# A minibinder against a type III secretion chaperone

The binder covered a strand of the target, the loops on either side of it and a patch of nearby helix. This surface, on a type III secretion system chaperone from Acanthopleuribacter pedis, combines open backbone, hydrophobic side chains and many acidic residues.

Target sequence: MTEREVIDQALAALGDANDIKDFALGEDGSVGLSMGEGLDLALEWDEKGRHLLIYLSVVPLPETAPELLQLYHRLLVLNCLGIGTHNAVLSVQPEMKLVLMHMNVFIEDVNAARIMRTVDHLLEARNAVLTALAEDESAEAEAEEGQSAPPMDPMNMRV

Starting binder, 64 residues: MSKEEKLKELKELAKKDPEKAREEAEKSGGKYLIVEIWKNGKVTSEFEAVQLENDLVVLGEFER

The binder's first strand paired with the target's, its Glu36 and Trp38 making backbone hydrogen bonds to target Ser34 and Gly32. All structures and binding changes here came from a prediction model, and none was measured. Each round altered the reference, the best binder so far, which was initially the starting design.

## The sheet and its flanks

Round 1 made Ile37His + Phe47Met + Leu56Ile. Ile37 had rested on target Leu33 and Phe47 on target Ile20, while Leu56 grazed target Met35. Predicted binding was essentially unchanged. His37 reached target Phe23 as well as Leu33, and Met47 still met Ile20, but two salt bridges disappeared elsewhere, so gains and losses may have cancelled.

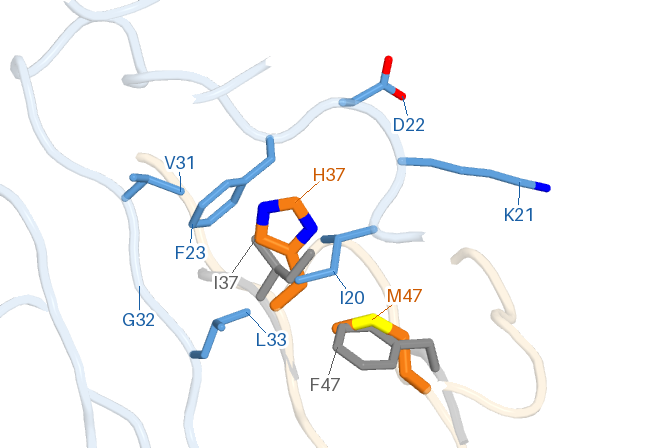
Ile37His and Phe47Met near target Ile20, Phe23 and Leu33, with old side chains gray, new ones orange and target residues blue. Dashes in these pictures mark polar contacts in a single prediction; some don't hold up in repeat predictions, and the text doesn't count them.

In round 2, Glu61Ser replaced a salt-bridge partner of target Lys21. Predicted affinity held level. Serine hardly reached the lysine, suggesting that the ion pair was worth little.

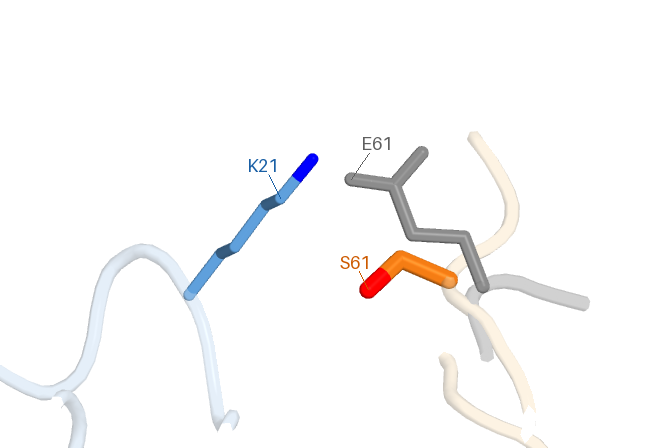
Glu61Ser beside target Lys21.

Round 3 tried Lys31Gln + Asn54Arg. Lys31 had formed a salt bridge with target Glu37, and Asn54 had leaned on target Leu123. The pair was inferior by the score. Gln31 had no lasting contact, Arg54 bridged to target Asp120 and Glu124, and the binder shifted. The new ion pairs apparently did not repay the disturbance along the strand.

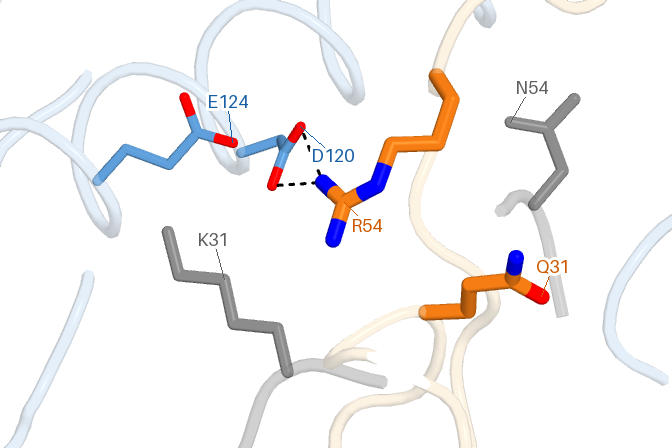
Asn54Arg and Lys31Gln with target Asp120 and Glu124, the old binder overlaid on the new pose.

Ile37Ser + Asn54Gly, in round 4, shortened the side chains touching target Leu33 and Leu123. Predicted affinity fell. Ser37 only skimmed the target strand and Gly54 lost its contact, so either loss of packing could have been responsible.

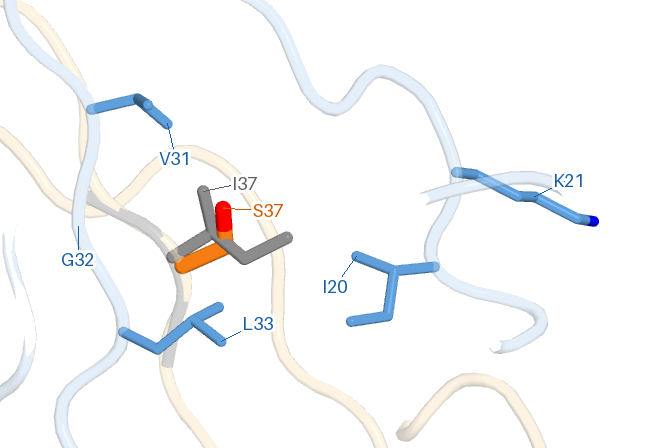
Ile37Ser near target Val31, Gly32 and Leu33.

## The first strand and its turn

Round 5 combined Val35Met + Lys39Phe + Asn40Tyr. Val35 had sat against target Leu33 and Met35. Lys39 had hydrogen-bonded to the backbone of target Asp22 and Ala24, also pairing with Asp22's charge, and Asn40 had bonded to the backbone of target Glu27 and Asp28. Predicted binding was greatly reduced. The model could not place the binder reliably, perhaps because two polar anchors went at once.

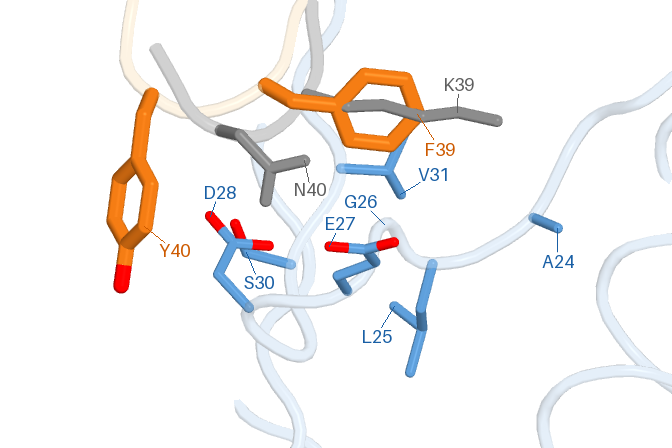
Lys39Phe and Asn40Tyr by target Ala24 to Asp28.

Round 6 brought Lys31Tyr + Ile37Ser + Asn40Arg, at positions touching target Glu37, Leu33 and the Glu27–Asp28 backbone, respectively. The set was expected to hurt badly. With no trustworthy pose, the damage could not be traced to any one substitution.

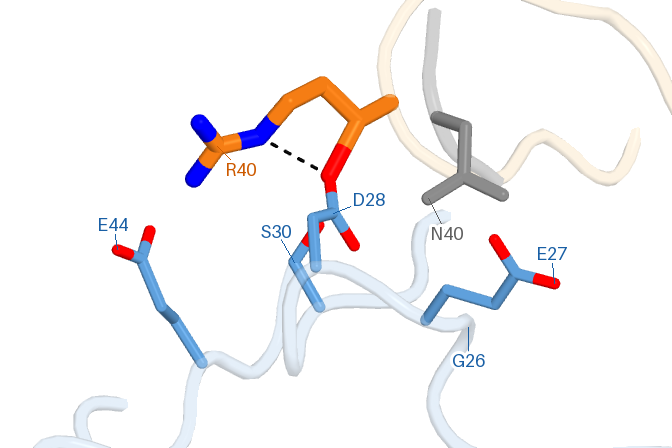
Asn40Arg near target Gly26, Glu27 and Asp28.

Val35Gly, in round 7, removed the side chain lying against target Leu33 and Met35. Predicted binding stayed about the same. Glycine made only faint contact, but binder Phe47 switched from target Ile20 to Leu33, possibly compensating.

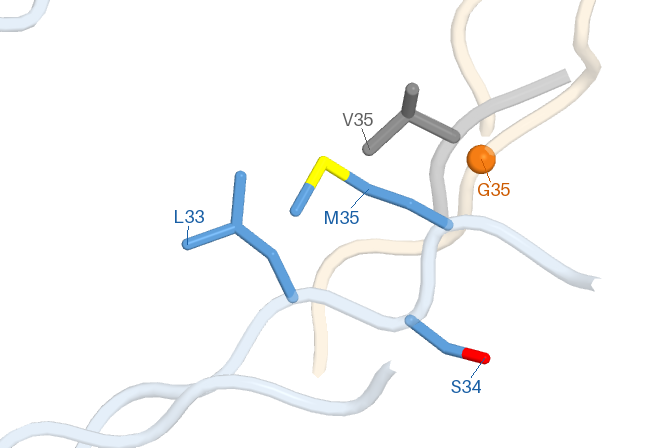
Val35Gly opposite target Leu33, Ser34 and Met35.

Round 8 made Leu33Arg + Glu36Met, where binder Leu33 had touched target Met35 and Glu36 had paired with target Ser34. Predicted affinity scarcely moved. Arg33 found a salt bridge with target Glu37, and Met36 kept the strand pairing, which needs only main-chain atoms.

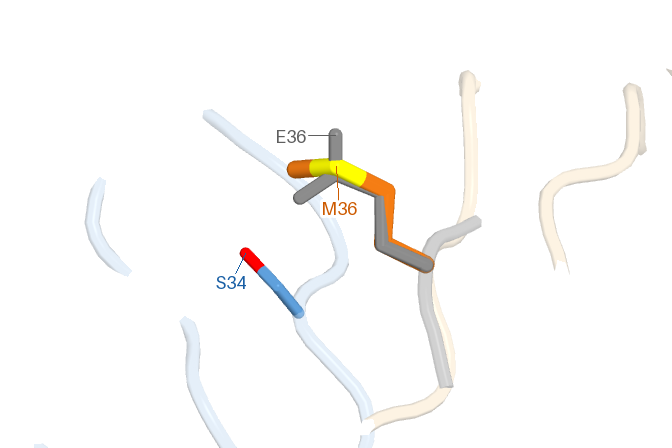
Glu36Met across from target Ser34.

Round 9 introduced Lys15Tyr + Lys31Pro + Leu56Val. Besides Lys31's bridge to target Glu37, the old residues had only light contacts, Lys15 with target Asp19 and Leu56 with target Met35. This variant was predicted to bind far more weakly. No dependable complex emerged. Proline, lacking an amide hydrogen, may have disrupted the strand, although it was not tested alone.

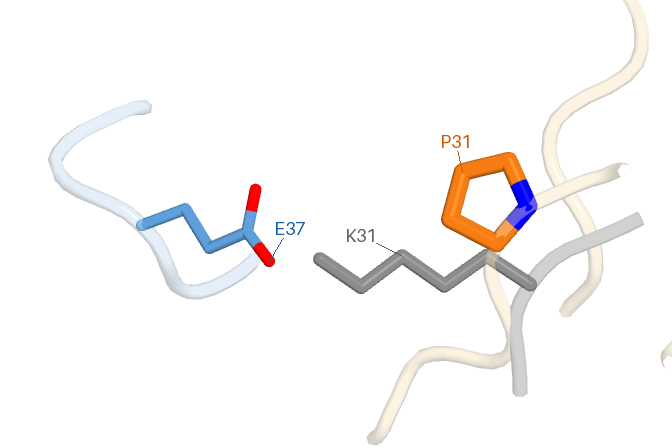
Lys31Pro near target Glu37.

## Around target Ile20 and Lys21

Round 10 paired Gln51Met + Glu61Gln. Gln51 had no regular partner, and Glu61 had its salt bridge to target Lys21. Predicted affinity rose, and this became the reference. Met51 brushed target Met35, while Gln61 stayed against Lys21 and hydrogen-bonded to its backbone. An amide can donate to a carbonyl where a carboxylate cannot, but either substitution might have supplied the gain.

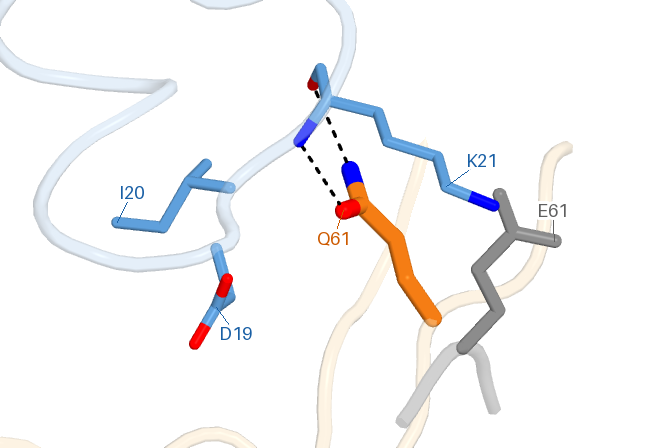
Glu61Gln beside target Asp19, Ile20 and Lys21.

In round 11 came Leu33Met + Glu36Asp + Lys39Trp. Binder Leu33 now only grazed target Met35, Glu36 paired with target Ser34, and Lys39 gripped target Asp22 and Ala24. Predicted affinity fell steeply. Met33 gained packing and Asp36 kept the pairing, but Trp39 let go of Asp22, and binder Asn40 lost its bond to target Glu27. The bulky ring may have unsettled the turn.

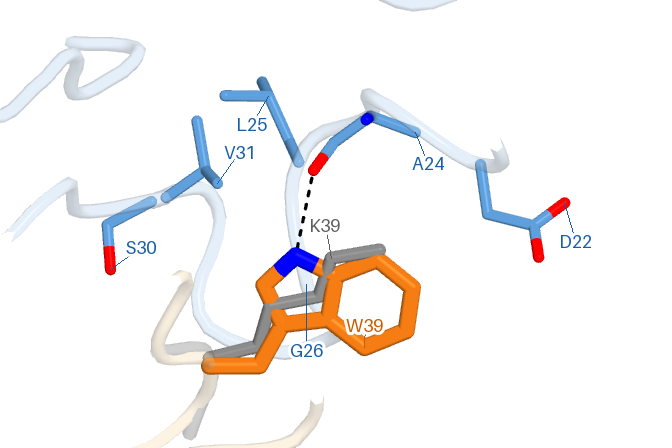
Lys39Trp among target Asp22, Ala24, Gly26 and Val31.

Round 12 tested Lys15Asn + Ile37Thr, where Lys15 had lightly touched target Asp19 and Ile37 had lain on target Leu33. The pair was far inferior by the score. Both contacts persisted, leaving so large a drop unexplained.

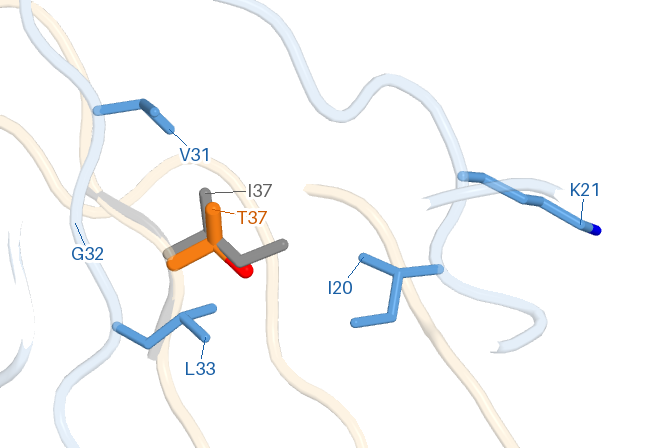
Ile37Thr near target Ile20 and Leu33.

Phe47Leu, in round 13, changed the residue covering target Ile20. Predicted binding was improved, and leucine was carried forward. It still covered Ile20, and binder Leu33 regained target Met35, although Ile37's packing and Lys39's salt bridge lapsed. The smaller side chain may have let the sheet settle better.

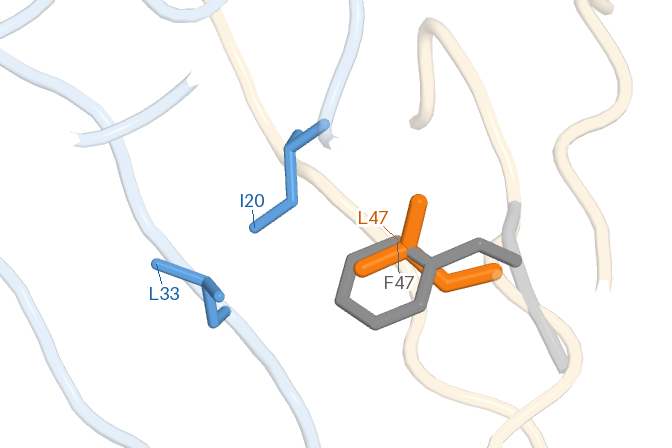
Phe47Leu with target Ile20 and Leu33.

Round 14 applied Asn40Asp + Leu47Phe + Gln61Ser to residues touching the target's Gly26–Asp28 loop, Ile20 and Lys21, respectively. The variant was predicted to bind more weakly. Asp40 kept the backbone bonds, Ser61 lost its own, and binder Lys15 lost a salt bridge to target Asp19. Undoing the beneficial leucine plausibly contributed.

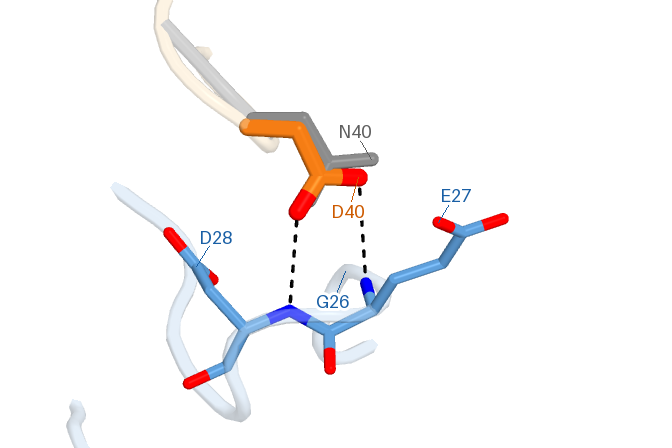
Asn40Asp against target Gly26, Glu27 and Asp28.

Round 15 made Val58Gln, at a valine loosely touching target Asn18, Asp19 and Ile20. The substitution was expected to hurt. Glutamine bonded to Asp19's backbone, but that perhaps did not offset desolvating an amide or losing a good strand former.

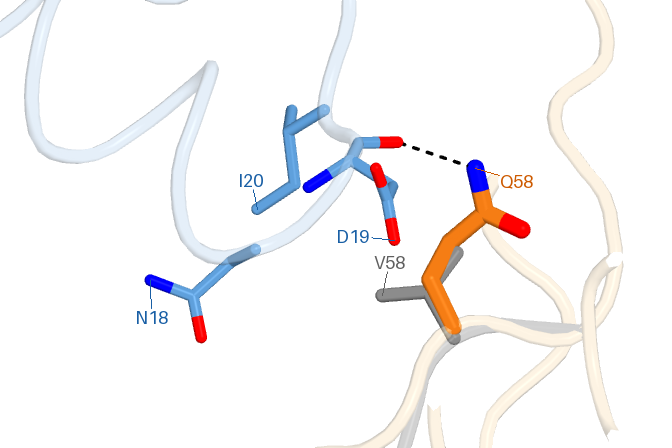
Val58Gln beside target Asn18, Asp19 and Ile20.

## Along the target's acidic loop

Asn40Tyr stood alone in round 16, replacing the residue that lay on target Gly26 and bonded to the Glu27–Asp28 backbone. Predicted binding was reduced. Tyrosine merely brushed Asp28, suggesting that those bonds need a short polar side chain.

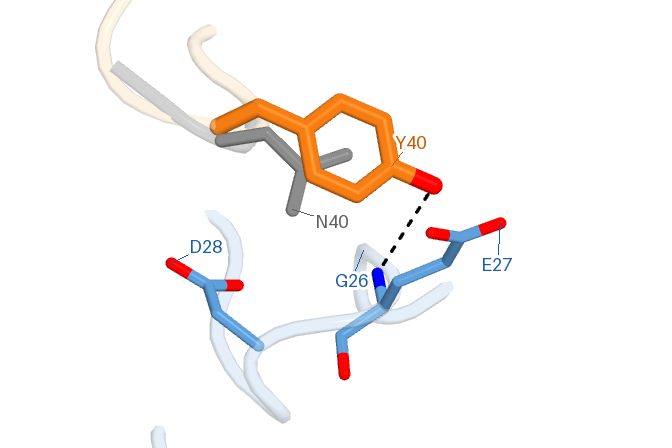
Asn40Tyr near target Gly26, Glu27 and Asp28.

Round 17 combined Lys11Arg + Asn40Asp + Glu53Gly. Lys11 had skimmed target Ala17 and Asn18, Asn40 held the same loop, and Glu53 had no consistent contact. The trio was superior by the score and became the reference. Arg11 hydrogen-bonded to Asn18, and Gly53 remained without a partner. Asp40 kept both backbone bonds and added packing with Glu27, despite the like charges nearby. Since Asp40 also appeared in round 14's inferior variant, its own contribution was uncertain.

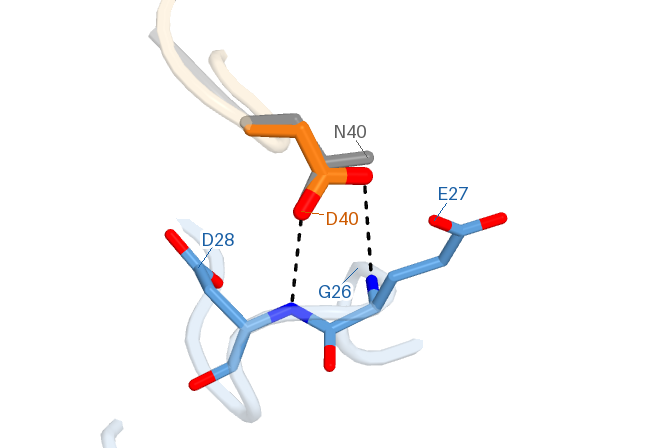
Asn40Asp with target Gly26, Glu27 and Asp28.

In round 18, Lys39Tyr replaced the lysine that bonded to the backbone of target Asp22 and Ala24 and lay across target Gly26 and Val31. Predicted affinity fell. Tyrosine kept both bonds and added packing, so the contacts gave no explanation. Losing a positive charge beside this acidic loop may have mattered.

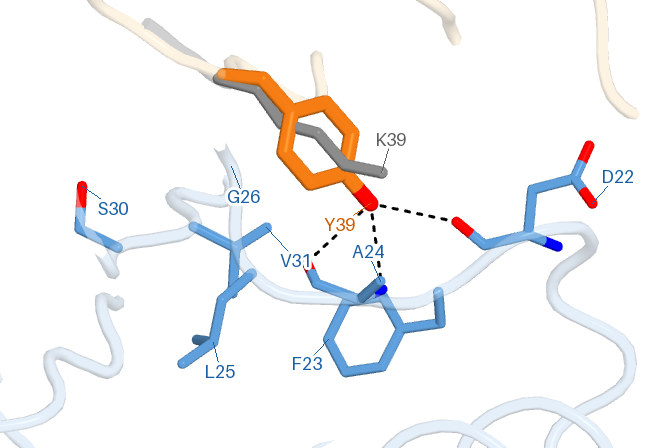
Lys39Tyr along target Asp22 to Gly26 and Val31.

Round 19 made Lys31Asn + Ile37Phe. By then Lys31 only grazed target Glu37, and Ile37 loosely met target Ile20 and Val31 to Leu33. Predicted binding was reduced. Asn31 lost contact, while Phe37 spread over target Ile20, Asp22, Phe23, Val31 and Leu33. The ring may have crowded the site, or the lost lysine may have outweighed its packing.

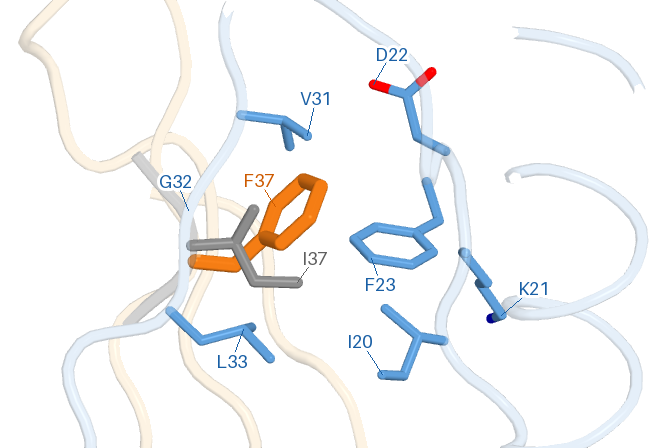
Ile37Phe among target Ile20, Phe23, Val31 and Leu33.

## The interface as a whole

The best design came from round 17 and carried Lys11Arg + Asn40Asp + Phe47Leu + Gln51Met + Glu53Gly + Glu61Gln. It was predicted to bind far more tightly than the start, with a confidently modelled interface.

Final sequence: MSKEEKLKELRELAKKDPEKAREEAEKSGGKYLIVEIWKDGKVTSELEAVMLGNDLVVLGQFER

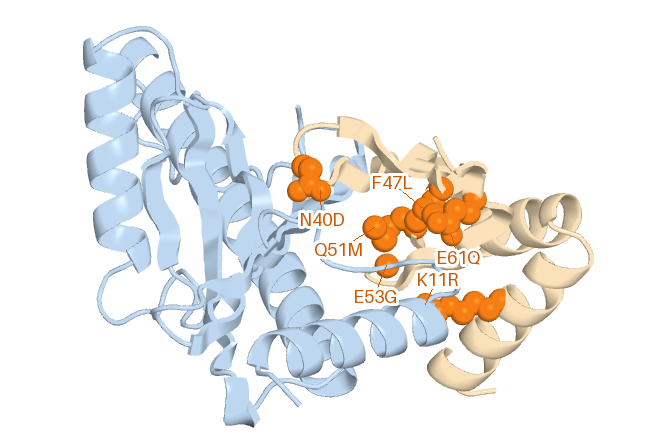
The final complex, with the target pale blue, the binder pale orange and side chains that differ from the start as orange spheres.

The predictions favored a binder that paired with target Ser34 and Gly32 through the backbone of its residues 36 and 38, then held the acidic loop with Lys39 and a short Asn or Asp at 40. Leucine was preferred to phenylalanine at 47, over target Ile20, and valine to glutamine at 58. Binder Arg11 and Gln61 added hydrogen bonds to target Asn18 and Lys21, although neither was tested alone. Binder positions 33, 35 and 36 tolerated some change.

The predictions argued against aromatic residues at 39 and 40. More tentatively, they favored keeping binder Lys15, Lys31, Ile37 and Asn54, whose replacements all came in combinations. Extra contacts or salt bridges did not by themselves assure tighter predicted binding.